Student: What is the target, and what are the two starting sequences?

Tutor: The target is the MD-2-related lipid-recognition domain-containing protein from Chironomini, possibly one domain of it.

Target sequence: MLKIIVSLILIFALTNGQETFWSACQNSNGVAPDLVESDACSGTLCQGQRGTVLRAEVTFTPRQNHNNLEVRVYATILGITVLLPSEPPHDNACNNIFHNNQQQQCPIVGQRQYLWIIDMLIPQSLPALSTRVRYEIWDGTTEVLCAMINAVLT

Starting binder, the first parent sequence: NEEDGIVKYVFKFKLDDDDWYLVLNVEVNKKDKKNDDDKITAPAEMKNDDGDEQDLEAILTLKQLKELAEAAEDGDFKDGDGSAEAEIEQ

Every structure and every rise or fall in affinity described here is computed; none is a laboratory measurement.

Student: The first trial combines I40Y on the binder's strand 3, E57K on strand 4 and I88V on strand 5. What happens?

Tutor: Predicted affinity falls, so the parent sequence stays as it is. Neither residue 40 nor residue 88 has a steady target contact before or after. Glu57 pairs backbone to backbone with the target's Leu83 and also rests against it, and Lys57 is modelled doing both. The contacts therefore don't explain the fall, and the three mutations can't be separated.

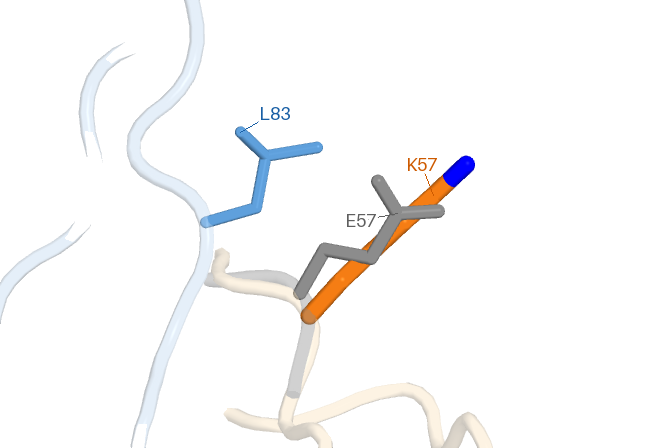
Close-up of E57K, with the old side chain in gray, the new one in orange and the target's Leu83 in blue. In every panel, a dashed line is a polar contact in that particular model; a bond that most other predictions lack is treated as absent in the text.

Student: Next come W20F and L24N, both on strand 2, with E53L on strand 4. How do they fare?

Tutor: Predicted affinity falls, and the parent sequence is kept. In the parent, Trp20 covers the target's Ser125, Leu126 and Pro127, Leu24 sits against Ile80, and Glu53 only grazes Ser125. The variant has no reliable modelled pose, so its new contacts can't be read. One likely contributor is Asn24, which puts a polar group where a greasy one met Ile80, but the trial doesn't isolate it.

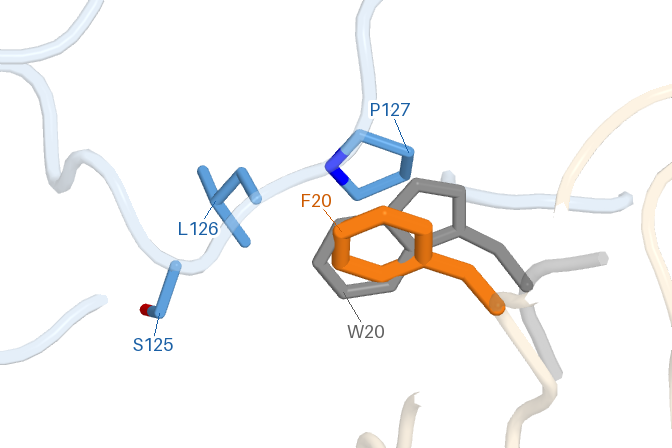
Close-up of W20F with the target's Ser125, Leu126 and Pro127.

Student: What if Trp20 becomes leucine instead, W20L, alongside E57T on strand 4?

Tutor: Predicted affinity falls again, and neither mutation is carried forward. Leu20 keeps only Pro127 of the three target residues that Trp20 touches. Thr57 retains the backbone pairing with Leu83 but loses the side-chain contact. Elsewhere, the binder's Met46 lets go of Leu126 and its Leu68 lets go of Ile80. A smaller side chain at 20 probably covers less of the target's surface, though E57T may share the blame.

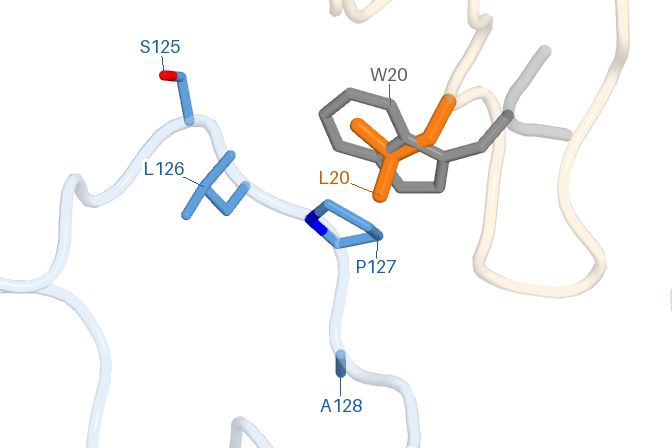
Close-up of W20L with the target's Ser125, Leu126, Pro127 and Ala128.

Student: The next trial pairs L24F on strand 2 with I59L on strand 4. Both swaps stay hydrophobic. Does that matter?

Tutor: Predicted affinity falls, so the parent sequence still stands. Phe24 touches the target's Ile80 just as Leu24 does. Leu59 keeps Ile59's contact with Tyr74 and its backbone pairing with Thr81, and even adds side-chain contact with Thr81. On paper nothing is lost, so the contacts don't account for the result.

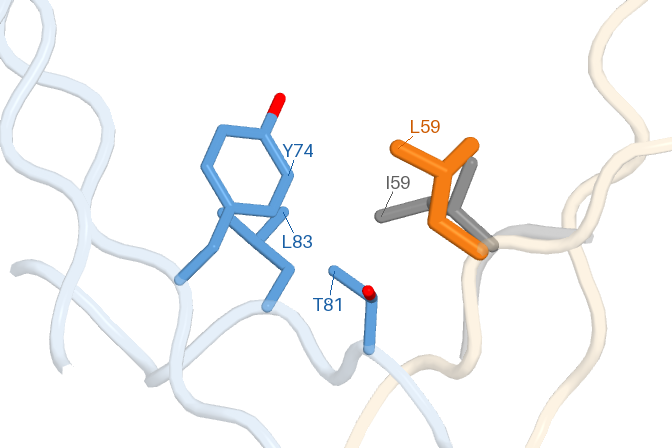
Close-up of I59L with the target's Tyr74, Thr81 and Leu83.

Student: Now F13N on strand 1 and Q54D on strand 4. What do the predictions say?

Tutor: Predicted affinity falls, and both mutations are dropped. Phe13 sits on the target's Leu78, while Asn13 hardly reaches it. Gln54 spans Pro123, Ser125 and Leu126; Asp54 holds only Ser125, though it gains a hydrogen bond there. The binder's Trp20 and Met46 also lose contact with Leu126, and Met46 with Ile77. The likely reason is that small polar or charged groups replace broader contact with a largely nonpolar surface.

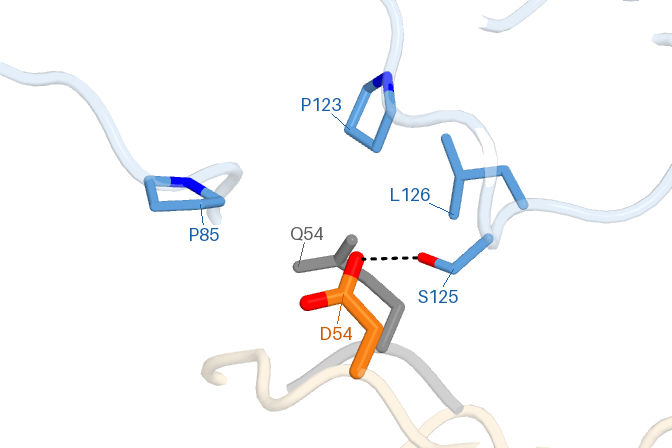
Close-up of Q54D with the target's Pro85, Pro123, Ser125 and Leu126.

Student: This trial has three mutations: L22K on strand 2, M46Q on strand 3 and E57D on strand 4. Where does it land?

Tutor: Predicted affinity falls sharply, and the parent sequence is unchanged. There, Leu22 contacts the target's Ile80, Met46 contacts Ile77, Leu126 and Pro127, and Glu57 pairs with Leu83. With the mutations, the model no longer settles on a trustworthy pose. Putting a charge at 22 and a polar amide at 46 against nonpolar neighbors plausibly costs a great deal, but the shares can't be divided.

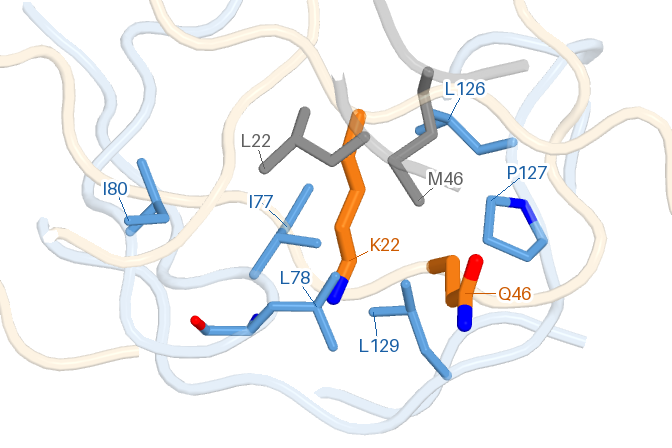
Close-up of M46Q and L22K, laid onto the earlier design's pose, with the target's Ile77, Leu78, Ile80, Leu126, Pro127 and Leu129.

Student: Suppose position 22 is polar but uncharged, L22Q, again with E57D. Does that change the picture?

Tutor: Predicted affinity falls sharply here too, and the parent sequence remains. Again there is no dependable pose in which to see what replaces Leu22's contact with Ile80 or Glu57's pairing with Leu83. Since Gln22 carries no charge, polarity alone may be enough to hurt at this spot. E57D is present in both trials, however, so it could be contributing.

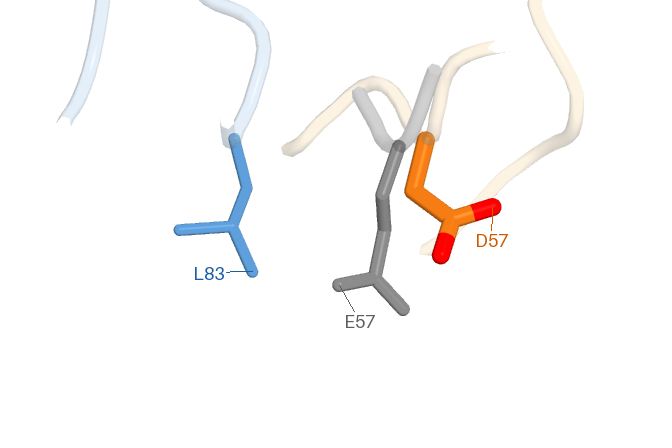
Close-up of E57D with the target's Leu83.

Student: Here is a single mutation, M46V on strand 3. What does it do?

Tutor: Predicted affinity rises, and V46 joins the parent sequence. Because the mutation stands alone, the gain belongs to it. Yet Met46 touches the target's Ile77, Leu126 and Pro127, whereas Val46 keeps only Pro127. The contact list doesn't explain the improvement; it shows only that a shorter, still nonpolar side chain is accepted here.

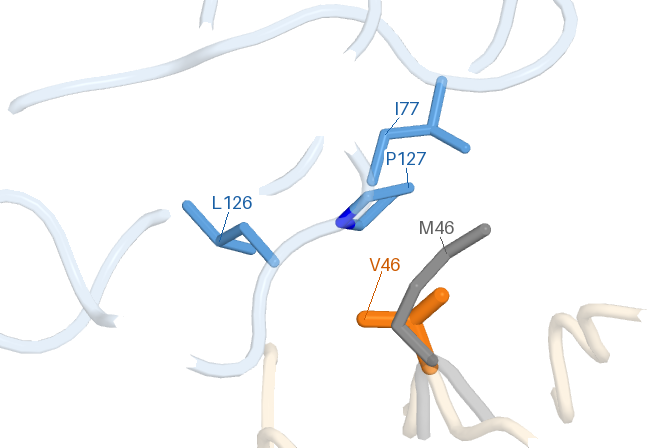
Close-up of M46V with the target's Ile77, Leu126 and Pro127.

Student: With V46 in place, the next trial brings L56Y and I59V, both on strand 4. What follows?

Tutor: Predicted affinity falls sharply, so neither is kept. In the parent sequence, Leu56 rests on the target's Val82, and Ile59 touches Tyr74 while its backbone pairs with Thr81. The variant yields no pose worth trusting. Tyr56 brings bulk and a polar hydroxyl to a nonpolar contact, which may be part of the problem, but I59V can't be cleared.

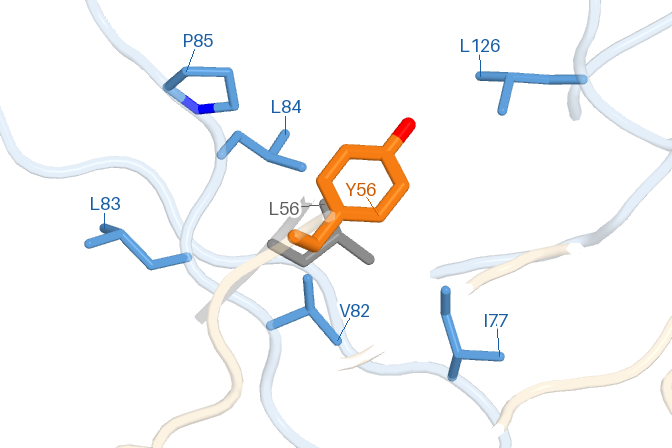
Close-up of L56Y with the target's Ile77, Val82, Leu83, Leu84, Pro85 and Leu126.

Student: Then Q54R and L60I, again on strand 4. What is the outcome?

Tutor: Predicted affinity falls, and the parent sequence holds. Arg54 still lies against the target's Pro123 and Leu126 but gives up Gln54's hydrogen bond to Ser125. Ile60 keeps Leu60's contact with Ile80. The lost hydrogen bond, or a positive charge placed beside nonpolar residues, could explain the drop, though L60I comes along with it.

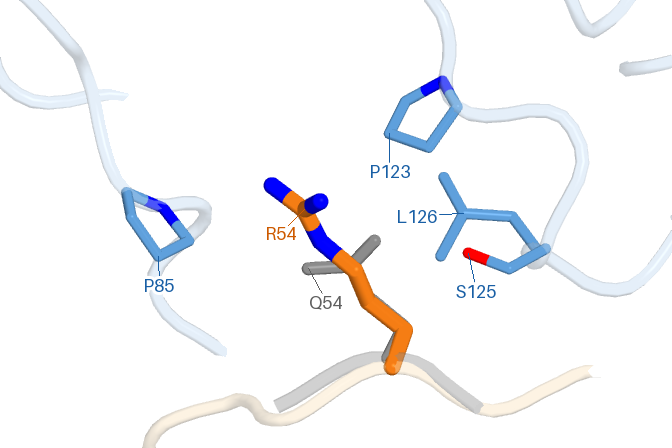
Close-up of Q54R with the target's Pro85, Pro123, Ser125 and Leu126.

Student: Another single mutation: L15T, in a binder loop. How does it do?

Tutor: Predicted affinity falls, and Leu15 stays. This time the effect can be pinned on one residue. Leu15 touches the target's Pro127 and Ala128; Thr15 leaves both and meets Leu78 instead. Nearby, the binder's Phe13 gains Ile80, and Leu22 trades Leu78 for Ile77 and Ile80, while Leu60 loses Ile80. Those gains don't make up for the change, probably because threonine is smaller and more polar than leucine.

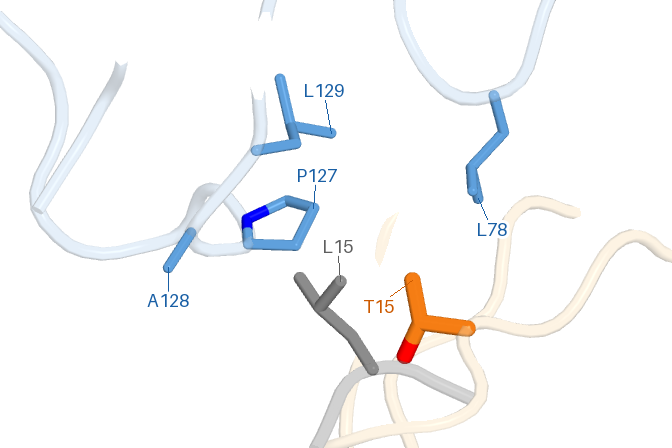
Close-up of L15T with the target's Leu78, Pro127, Ala128 and Leu129.

Student: Q54L and L56M come next, both on strand 4. What do they do together?

Tutor: Predicted affinity rises, and both enter the parent sequence. Leu54 gives up the hydrogen bond to the target's Ser125 but keeps Pro123 and Leu126 and adds Pro85. Met56 keeps Val82 and adds Ile77. Wider nonpolar contact fits the gain, although the trial can't say which mutation matters more.

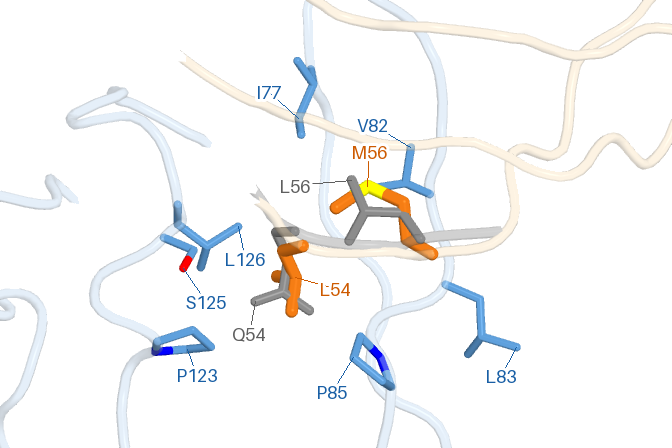
Close-up of Q54L and L56M with the target's Ile77, Val82, Leu83, Pro85, Pro123, Ser125 and Leu126.

Student: Now L22F on strand 2, N35D in a loop and E53T on strand 4. What is the effect?

Tutor: Predicted affinity rises, and all three are carried forward. Leu22 touches only the target's Leu78 in this parent; Phe22 reaches Ile77, Ile80 and Val82. Residue 35 has no steady target contact either way, and Thr53 loses the backbone hydrogen bond that Glu53 makes to Ser125. The binder's Asp17, itself unchanged, now forms a salt bridge with Arg50. The larger aromatic ring at 22 is a likely source of the gain, but not a proven one.

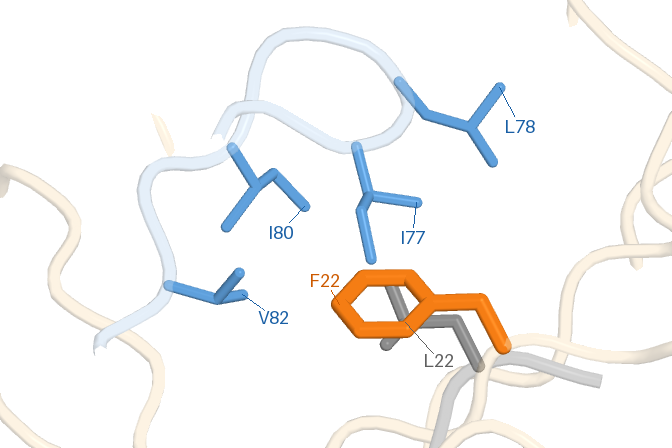
Close-up of L22F with the target's Ile77, Leu78, Ile80 and Val82.

Student: What about K34I, a lone mutation in a loop?

Tutor: Predicted affinity hardly moves, so the parent sequence is left alone. Neither Lys34 nor Ile34 has a steady contact with the target, which fits the flat result.

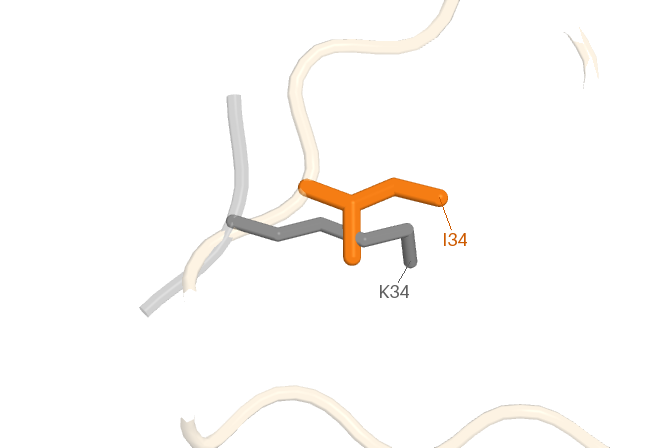
Close-up of K34I, where no target residue is close enough to be drawn.

Student: And D52F and E57K on strand 4, with Q64E on helix 1?

Tutor: Predicted affinity falls, and none of the three is kept. Phe52 keeps the target's Ser125 and adds Leu126, and Lys57 keeps its backbone pairing with Leu83. Glu64, however, loses the hydrogen bond that Gln64's side chain makes to Gly79's backbone, and Asp17 loses its salt bridge with Arg50. Losing those polar contacts may outweigh the added nonpolar one, but no single mutation can be blamed.

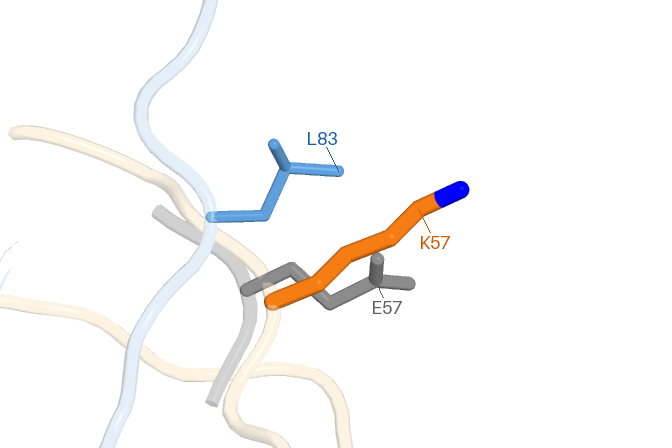
Close-up of E57K with the target's Leu83.

Student: Which sequence ends up best?

Tutor: The one carrying M46V, Q54L, L56M, L22F, N35D and E53T. Its predicted affinity is far above the starting design's.

Best design: NEEDGIVKYVFKFKLDDDDWYFVLNVEVNKKDKKDDDDKITAPAEVKNDDGDTLDMEAILTLKQLKELAEAAEDGDFKDGDGSAEAEIEQ

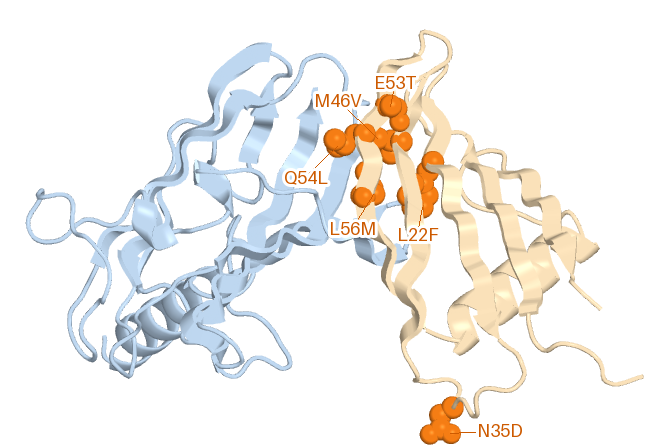
The whole final complex, with the target in pale blue, the binder in pale orange and the side chains that differ from the start as orange spheres.

Student: So what does this target want from a binder?

Tutor: The predictions favor a nonpolar face laid against the target's Ile77 to Val82 stretch and its Leu126 and Pro127. Position 22 should be hydrophobic, with phenylalanine the best seen; lysine and glutamine there both accompany sharp falls. Position 15 favors leucine over threonine, one of the few lessons from a mutation tested alone. Valine at 46 is another.

Leucine at 54 and methionine at 56 do well as a pair, while aspartate or arginine at 54 and tyrosine at 56 appear only in trials that fall. Trp20 is best left whole, since both smaller replacements come with losses. Phe13, Leu24 and Ile59 are also safest unchanged, though none is tested alone.

Polar groups have their place at the edges: Asp17 facing Arg50, and Gln64 reaching Gly79's backbone. Glu57 is worth keeping, because every trial that replaces it falls, even where the backbone pairing with Leu83 survives; the reason remains unclear. What to avoid, above all, is placing charged or polar side chains against the nonpolar center.